User: The target is ferrous iron transport protein A from Rhodobacterales: MMNARQMPLAFAPEEARLAVTGLAGCKEMQKRLSEMGLHVGGEVKVIRGCVTGPLLLAVGKSRLALGQEMSRKIFVTPLQDR

The starting antibody Fv, numbered sequentially along each chain, is: VH: QVQLVQSGAEVKKPGASVKVSCKGSGYIFEWFSTHWVRQAPGQRLEWIGEIYPLFGTIRYNQKFKGRVTLTVDISASTAYMELSSLRSEDTAVYYCARLNRGNSALDIWGQGTLVTVSS VL: DVVMTQSPLSLPVTPGEPASISCRSSQSLLDDYGDNSLNWYLQKPGQSPQLLIYGASNRFSGVPDRFSGSGSGTDFTLKISRVEAEDVGVYYCMQFFTKEYTFGQGTKVEIK

In silico complex, binder last:
């Protein structure tokens, strides 16, 4: 049986509207992500999934560049109003 | 041990349909889109379409519009491609492949399924 | 539609010698962030395609360093610095800049 319909942000397609469902990693990493505006329940969108560089993520009006390690520790699910 | 295993070869008559299965193992199936690519004898690879289970999105090469249907069974970690109204030029090896968003590439391919359309 | 054109289509090589394969696209594959939406695949005799190079120039895990990719925009090159017998097969470039992926015709590399 599948758990929740969620995935690591690192694997999410470009242009999809996503809701953050979880933040993994140590407390310090979670605090840093929260300070960058990433909260459980928040809406984000992948602007660019990078081939070699960081993933670009839209969080509100802000743009975040996330490395592979951070993007694997953020979990998301599709928002339903596609 | 990540792999895609496809169903066996098929021989079909013109006008029939074929449904090829592609079972993924060793990874979380719904996290990745599955693509379908074919290769007629002596010809280049030709992209057919993709299906992304978690997002429910499907894209088709316009060349196959109306004749191809992509589906998935998430609980079985299996993707399916059905091609209808078969013609002799549909004789080809049909591959499934996983798209890895980390490098935007088809990094794991199935072994291929030969579909032969003959009278 | 983006048309991908490879040259040469047939490339007989002597083992130990270099090989070079050209791939040209009918439109630029360079995105606004400096990445080229171009991958290279090898299909060895009797096998499924396998990924060699992604993003024009990045070797996939396990690919020997004798393989290198270069180019940007519309012109791309795959080089094999010293061809080995195991390198025989058909090499394809593929664009993923548009929503409908397209492959080049393939370049058949074989030992002469």
């Amino acid at each position: 049986m599948m758990n929740a319909r969620q995935m690591p942000l690192a694997f999410a397609p470009e242009e999809a509207r996503l809701a953050v469902t979880g933040l993994a990693g140590c407390k310090e990493m979670q605090k840093r992500l929260s300070e960058m505006g990433l909260h459980v329940g928040g809406e984000v969108k992948v602007i660019r999934g990078c081939v070699t560089g960081p993933l670009l993520l839209a969080v509100g009006k802000s743009r975040l560049a996330l490395g592979q390690e951070m993007s694997r520790k953020i979990f998301v699910t599709p928002l339903q109003d596609r | 041990q990540v792999q895609l295993v496809q169903s066996g070869a098929e021989v079909k008559k013109p006008g029939a349909s074929v449904k090829v299965s592609c079972k993924g193992s060793g990874y979380i199936f719904e996290w990745f889109s599955t693509h379908w690519v074919r290769q007629a004898p002596g010809q280049r690879l030709e992209w057919i379409g993709e299906i992304y289970p978690l997002f429910g999105t499907i894209r088709y090469n316009q060349k196959f519009k109306g004749r191809v249907t992509l589906t998935v069974d998430i609980s079985a970690s299996t993707a399916y491609m059905e091609l209808s109204s078969l013609r002799s030029e549909d004789t080809a090896v049909y591959y499934c492949a996983r798209l890895n968003r980390g490098n935007s590439a088809l990094d794991i391919w199935g072994q291929g399924t030969l579909v032969t359309v003959s009278s | 539609d983006v048309v991908m054109t490879q040259s040469p289509l047939s490339l007989p090589v002597t083992p130990g010698e270099p090989a070079s394969i050209s791939c040209r696209s009918s439109q630029s594959l360079l995105d606004d962030y400096g990445d080229n939406s171009l991958n290279w695949y090898l299909q060895k005799p009797g096998q499924s395609p396998q990924l060699l190079i992604y993003g024009a120039s990045n070797r996939f895990s396990g690919v020997p360093d004798r393989f290198s990719g270069s180019g940007s925009g519309t012109d791309f090159t795959l080089k094999i610095s010293r061809v080995e017998a195991e390198d025989v097969g058909v090499y394809y470039c593929m664009q993923f800049f548009t929503k409908e992926y397209t492959f080049g015709q393939g370049t058949k590399v074989e030992i002469k």

Advisor: All structures and outcomes here are computed predictions, judged at the binding interface, rather than measurements.

User: What happens with light Y to F at position 54 and light F to I at position 96?

Advisor: The pair scores level with the start, which remains the reference. Framework residue light Y54 only grazes target V51 and T52, and F still grazes V51. In CDR-L3, light F96 rests against target V51, while I has no steady contact, so that packing seems dispensable here.

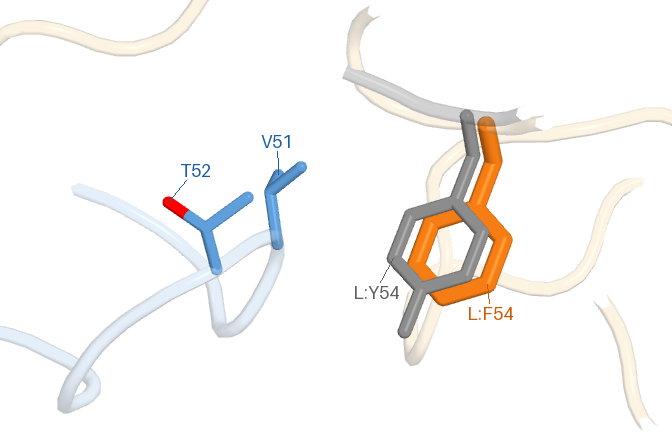
Light Y to F at position 54 near target V51 and T52, with the old side chain gray, the new one orange and target residues blue. Each close-up shows one of several predicted models, with close polar atoms joined by dashes; some don't hold up in repeat predictions, and the text doesn't count them.

User: And light N to L at position 58?

Advisor: Computed binding is about the same, and the reference stays. Both side chains at this CDR-L2 position lie against target T52, suggesting that the contact doesn't need a polar amide.

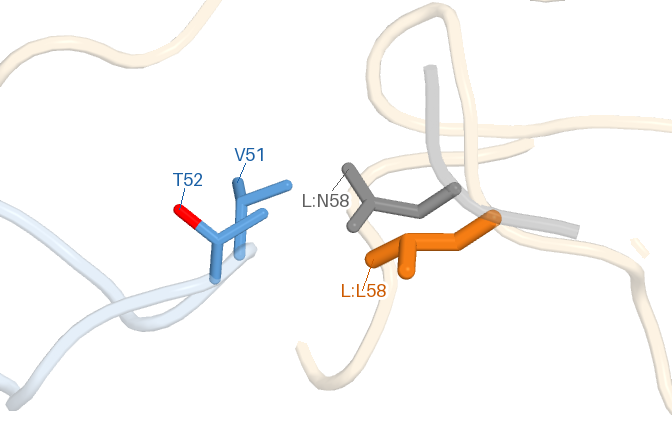
Light N to L at position 58, with target V51 and T52.

User: What about heavy L to V at position 54 with light N to Q at position 58?

Advisor: The modelled interface holds steady, and neither replacement is kept. In CDR-H2, heavy L54 touches target R5, M7 and P78, whereas the shorter V reaches only P78. Light Q58 still meets target T52. The contacts don't explain why the lost packing costs so little.

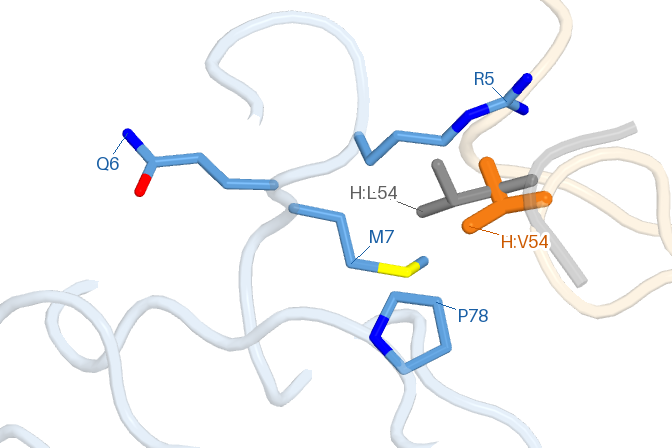
Heavy L to V at position 54, with target R5, M7 and P78.

User: How does heavy W to M at position 31 fare?

Advisor: It scores far below the reference and is dropped. Heavy W31, in CDR-H1, hydrogen-bonds to the backbone of target Q6 and covers M7, P8, F11 and F75. M has neither the broad ring nor its hydrogen-bond donor, but the variant can't be placed reliably, so the cause is uncertain.

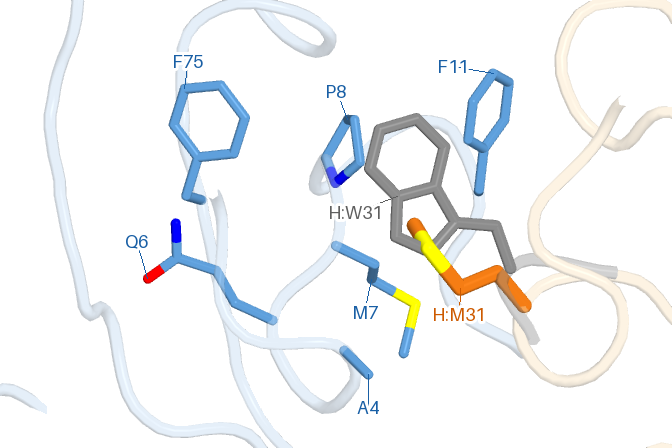
Heavy W to M at position 31, with target Q6, M7, P8 and F11.

User: Suppose heavy F to L at position 32 comes with light F to I at position 96.

Advisor: Computed binding goes down, so the reference stands. Heavy F32 in CDR-H1 ordinarily meets target F11, and light F96 meets target V51. The predicted arrangement is too uncertain to show the new contacts, and this step can't apportion the loss.

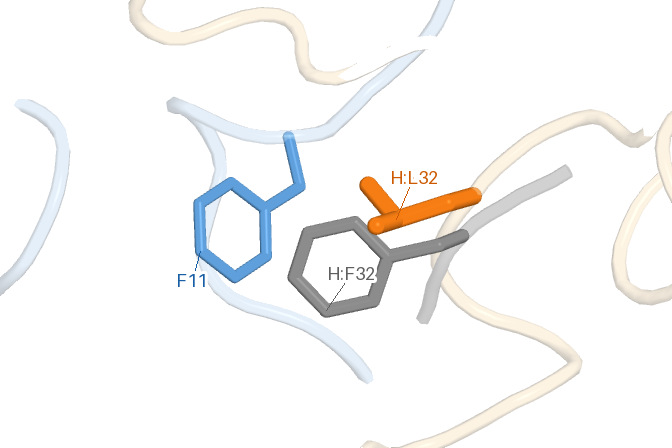
Heavy F to L at position 32, with target F11.

User: What does light S to Y at position 37 do?

Advisor: The modelled interface improves, and this becomes the reference. Light S37 in CDR-L1 makes no lasting contact, while Y reaches target V51. The larger ring probably helps by covering nonpolar surface beyond the reach of S.

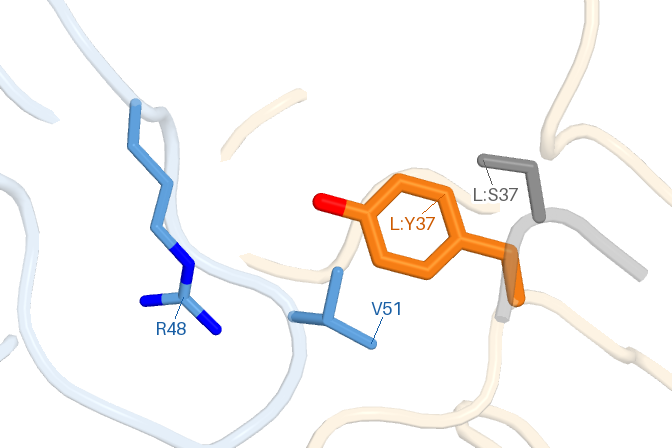
Light S to Y at position 37, with target R48 and V51.

User: And heavy F to V at position 55 with heavy G to L at position 102?

Advisor: Computed binding goes up sharply, and both replacements enter the reference. Heavy F55 in CDR-H2 spans target M7, P13, A16, L18 and P78, whereas V retains only P13. In CDR-H3, heavy L102 keeps the backbone hydrogen bond that G makes to target Q68 and adds packing against F11 and Q68, both in helices. Meanwhile, heavy L54 gains target Q6, and heavy Y52 loses target M7 and its hydrogen bond to the F11 backbone. New nonpolar cover over target F11 is a plausible reason for the gain, though neither replacement is tested alone.

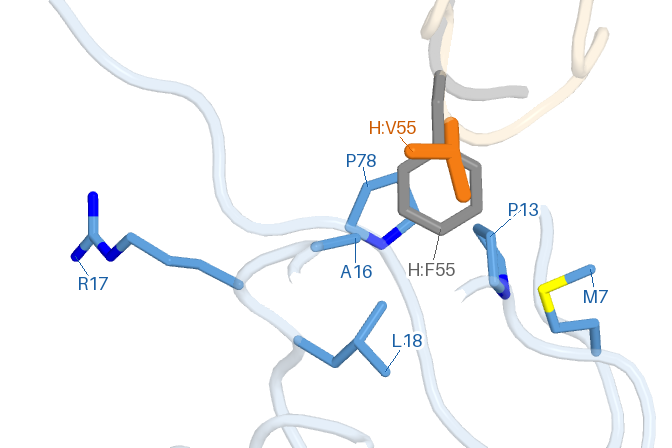
Heavy F to V at position 55, with target M7, P13, A16, L18 and P78.

User: What follows from heavy L to E at position 54 and light D to S at position 31?

Advisor: The modelled interface deteriorates severely, and the pair is discarded. Heavy L54 lies against target R5, Q6, M7 and P78, but E merely brushes A4, R5 and P78. In CDR-L1, light S31 gives up the salt bridge that D makes to target R48, and light D35 loses its bridge there too. Light Y37 gains target R48 and light K99 pairs with target E15, apparently too little to offset the lost packing and charge pairing.

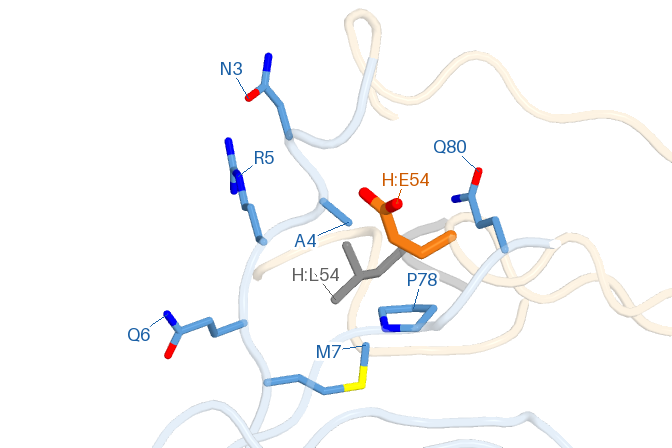
Heavy L to E at position 54, with target A4, R5, Q6, M7 and P78.

User: How about heavy Y to F at position 52?

Advisor: It scores about even with the reference and isn't kept. This CDR-H2 ring stays on target P13 and adds M7. Heavy R101 also gains target P13, while heavy I74 loses target R5. The hydroxyl seems expendable, which fits its hydrogen bond already being absent.

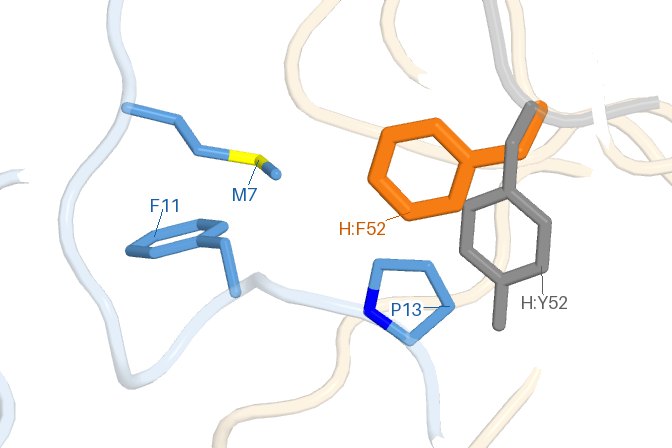
Heavy Y to F at position 52, with target M7, F11 and P13.

User: What of heavy L to A at position 54 with light D to F at position 31?

Advisor: Computed binding goes down, leaving the reference in place. Heavy A54 only skims target M7 and P78. Light F31 trades the salt bridge with target R48 for packing against R48 and L56, and light Y33 and D35 lose their contacts with that arginine. Gains elsewhere, including the hydrogen bond from heavy Y52 to the target F11 backbone, don't appear to compensate. Either replacement could be responsible.

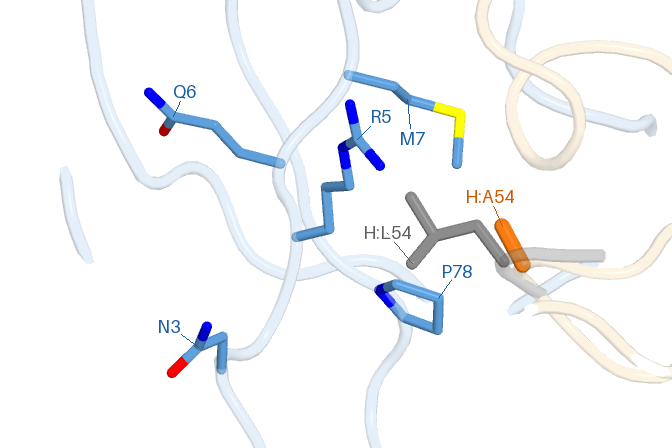
Heavy L to A at position 54, with target R5, Q6, M7 and P78.

User: And heavy F to L at position 32 alone?

Advisor: The variant scores below the reference, so F stays. L still touches target F11, suggesting that an aromatic partner suits that ring better than an aliphatic one. Elsewhere, heavy I74 loses target R5 and light K99 gains a salt bridge with target E14.

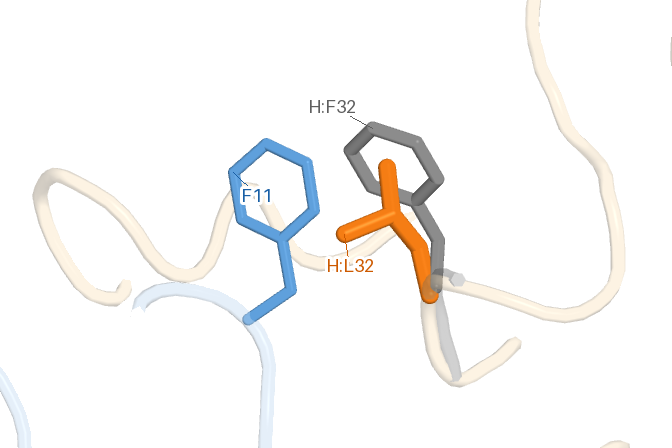
Heavy F to L at position 32, beside target F11.

User: What happens with light N to V at position 36?

Advisor: The modelled interface is essentially unchanged, and N remains. Both side chains at this CDR-L1 position hardly reach target V51, so there is probably little to gain or lose.

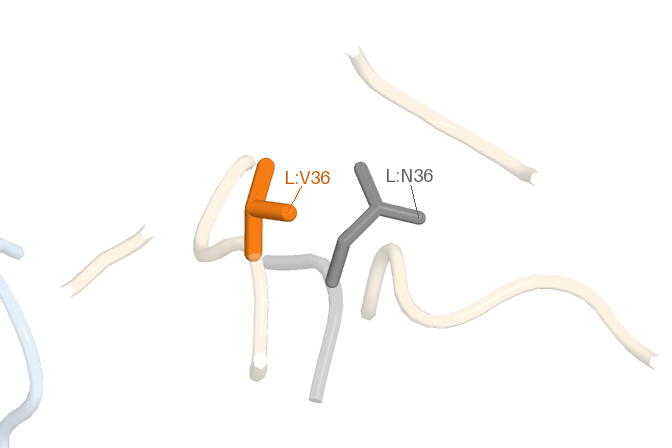
Light N to V at position 36, with no target residue close enough to draw.

User: How does heavy L to E at position 54 do by itself?

Advisor: Computed binding goes down, and L is retained. E keeps target P78 but loses R5, Q6 and M7. A carboxylate probably fits poorly beside the nonpolar M7 and P78, and it forms no salt bridge with R5. The decline is smaller than when light S31 accompanies it, suggesting that the light replacement adds a cost in that pair.

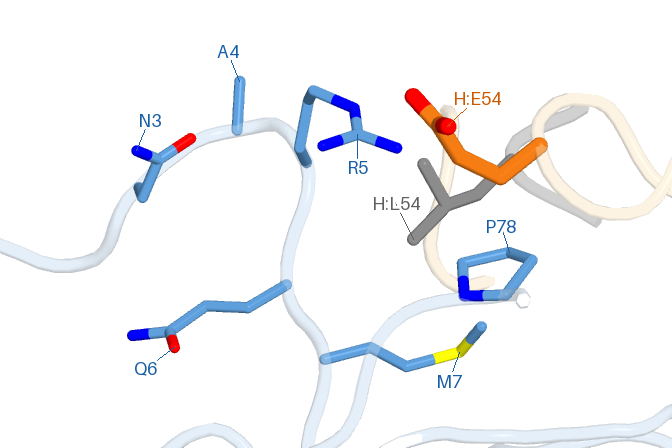
Heavy L to E at position 54, beside target R5, Q6, M7 and P78.

User: And light N to T at position 36?

Advisor: It scores on a par with the reference and is set aside. Like N and V, T only grazes target V51, consistent with a peripheral position where polarity matters little.

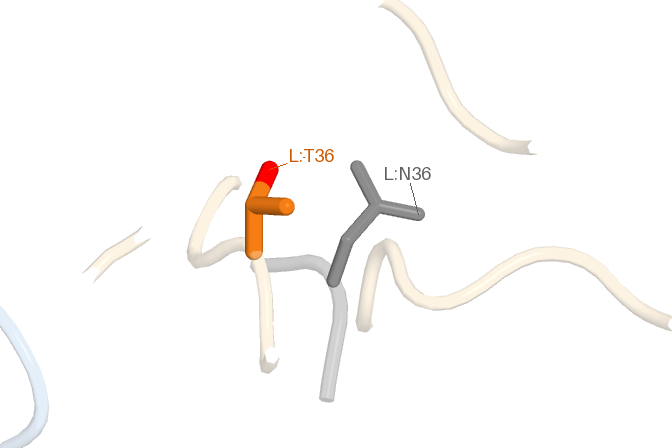
Light N to T at position 36, with no target residue within drawing range.

User: What about heavy L to I at position 54 with light F to I at position 96?

Advisor: The modelled interface deteriorates, so neither is carried forward. Heavy I54 keeps target R5, Q6 and M7 and adds a backbone hydrogen bond to N3, but loses P78. Light I96 lets go of target V51. Despite some gains nearby, hydrogen bonds disappear between heavy L102 and target Q68 and between heavy S104 and target C50. A shift in how CDR-H3 sits may explain the decline, but it can't be assigned to either replacement.

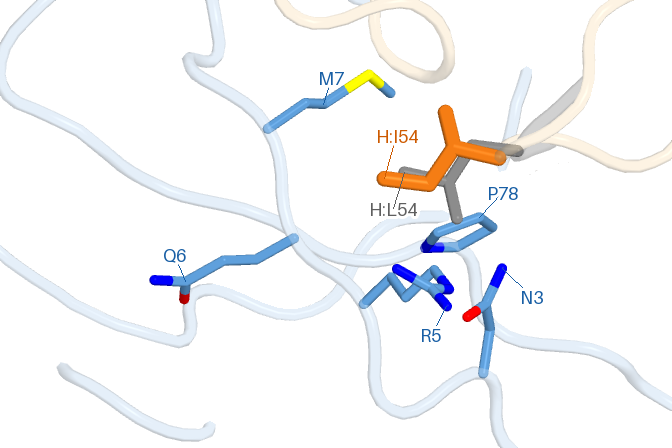
Heavy L to I at position 54, with target N3, R5, Q6, M7 and P78.

User: Suppose heavy Y to R at position 52 joins heavy N to M at position 100.

Advisor: Computed binding goes down steeply, and the reference holds. Direct contacts look alike before and after: heavy position 52 meets target P13, and heavy position 100, in CDR-H3, brushes target F11. However, heavy L102 loses target F11 and its bond to Q68, and heavy S104 loses its bond to target C50. Heavy R101 gains a hydrogen bond to the target V51 backbone but approaches the like-charged R72. A displaced loop and repulsion may both contribute, with neither replacement isolated.

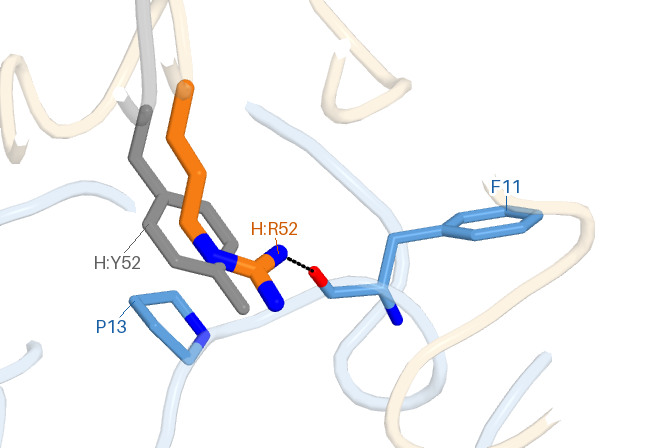
Heavy Y to R at position 52, with target F11 and P13.

User: What do heavy Y to H at position 52 and light Y to W at position 37 do?

Advisor: Together they score above the reference, and this variant takes its place. Heavy H52 keeps target P13 and adds M7. Where light Y37 meets only target V51, W extends along R48, G49, C50 and V51. Light D31 loses its salt bridge to target R48, light Y33 moves from target R48 and L56 to P54, and heavy R101 gains target P13. Broader cover by the larger ring may drive the gain, though the credit belongs to the pair.

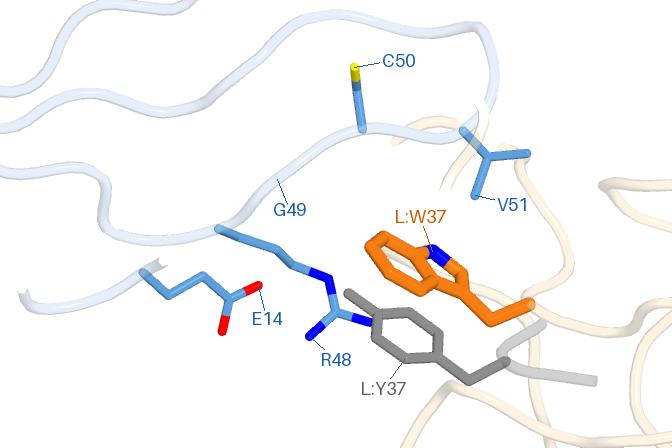
Light Y to W at position 37, with target R48, G49, C50 and V51.

User: And heavy W to V at position 31?

Advisor: Computed binding barely moves, so W stays. V keeps target M7 but loses P8, F11 and the hydrogen bond to Q6, while heavy H52 gains a hydrogen bond to the target F11 backbone. That bond, or the cover from heavy L102, may compensate. M fares much worse at this position in an earlier reference, and the contacts can't settle whether the side chain or its surroundings make the difference.

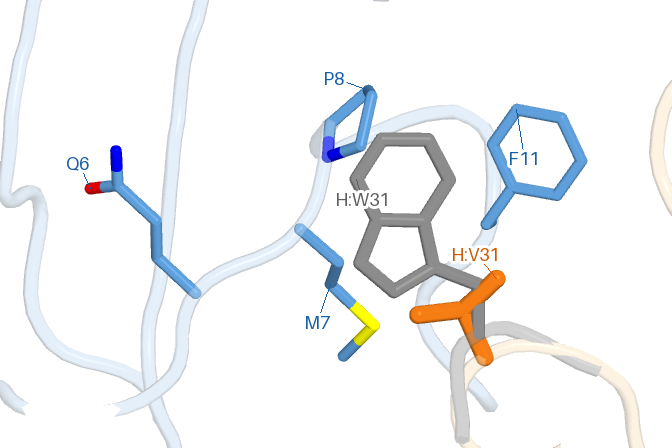
Heavy W to V at position 31, with target Q6, M7, P8 and F11.

User: Which design comes out best overall?

Advisor: The current reference, which scores far above the start and has a confidently predicted interface. It carries heavy Y to H at position 52, heavy F to V at position 55, heavy G to L at position 102 and light S to W at position 37.

Its sequence is: VH: QVQLVQSGAEVKKPGASVKVSCKGSGYIFEWFSTHWVRQAPGQRLEWIGEIHPLVGTIRYNQKFKGRVTLTVDISASTAYMELSSLRSEDTAVYYCARLNRLNSALDIWGQGTLVTVSS VL: DVVMTQSPLSLPVTPGEPASISCRSSQSLLDDYGDNWLNWYLQKPGQSPQLLIYGASNRFSGVPDRFSGSGSGTDFTLKISRVEAEDVGVYYCMQFFTKEYTFGQGTKVEIK

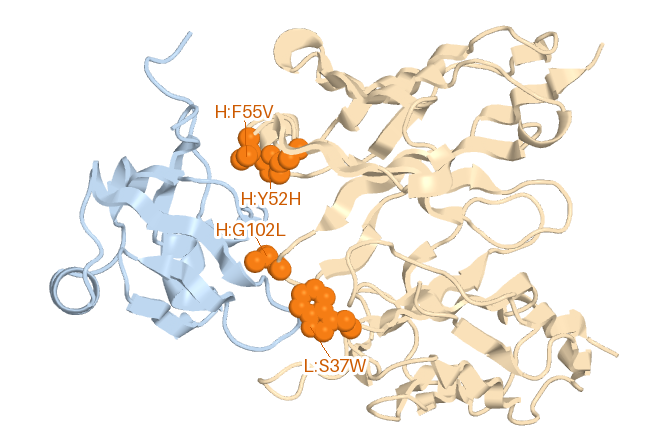
The whole final complex, with the target pale blue, the binder pale orange and side chains that differ from the start as orange spheres.

User: What does this target want from a binder?

Advisor: The predictions favor mostly nonpolar cover around target M7, F11 and P13. That means an aromatic F at heavy 32, a ring such as H, Y or F at heavy 52, and L at heavy 102 together with the compact V at heavy 55. Heavy L54 extends the cover to target P78, and heavy W31 lies over target M7, P8 and F11, although V does about as well as W in the best design.

Along target R48 to V51, they favor a large aromatic at light 37: Y, or W paired with heavy H52. Hydrogen bonds complete the modelled site, from heavy L102 to target Q68, heavy S104 to target C50, and light D35 to target T52 and G53. Light 36 and 58 are indifferent to the replacements tried.

For predicted binding, avoid E at heavy 54, L at heavy 32, heavy R52 combined with M100, and probably M at heavy 31. Changing heavy L54 and light D31 together also fares poorly, as do pairs that break the hydrogen bonds between CDR-H3 and the target.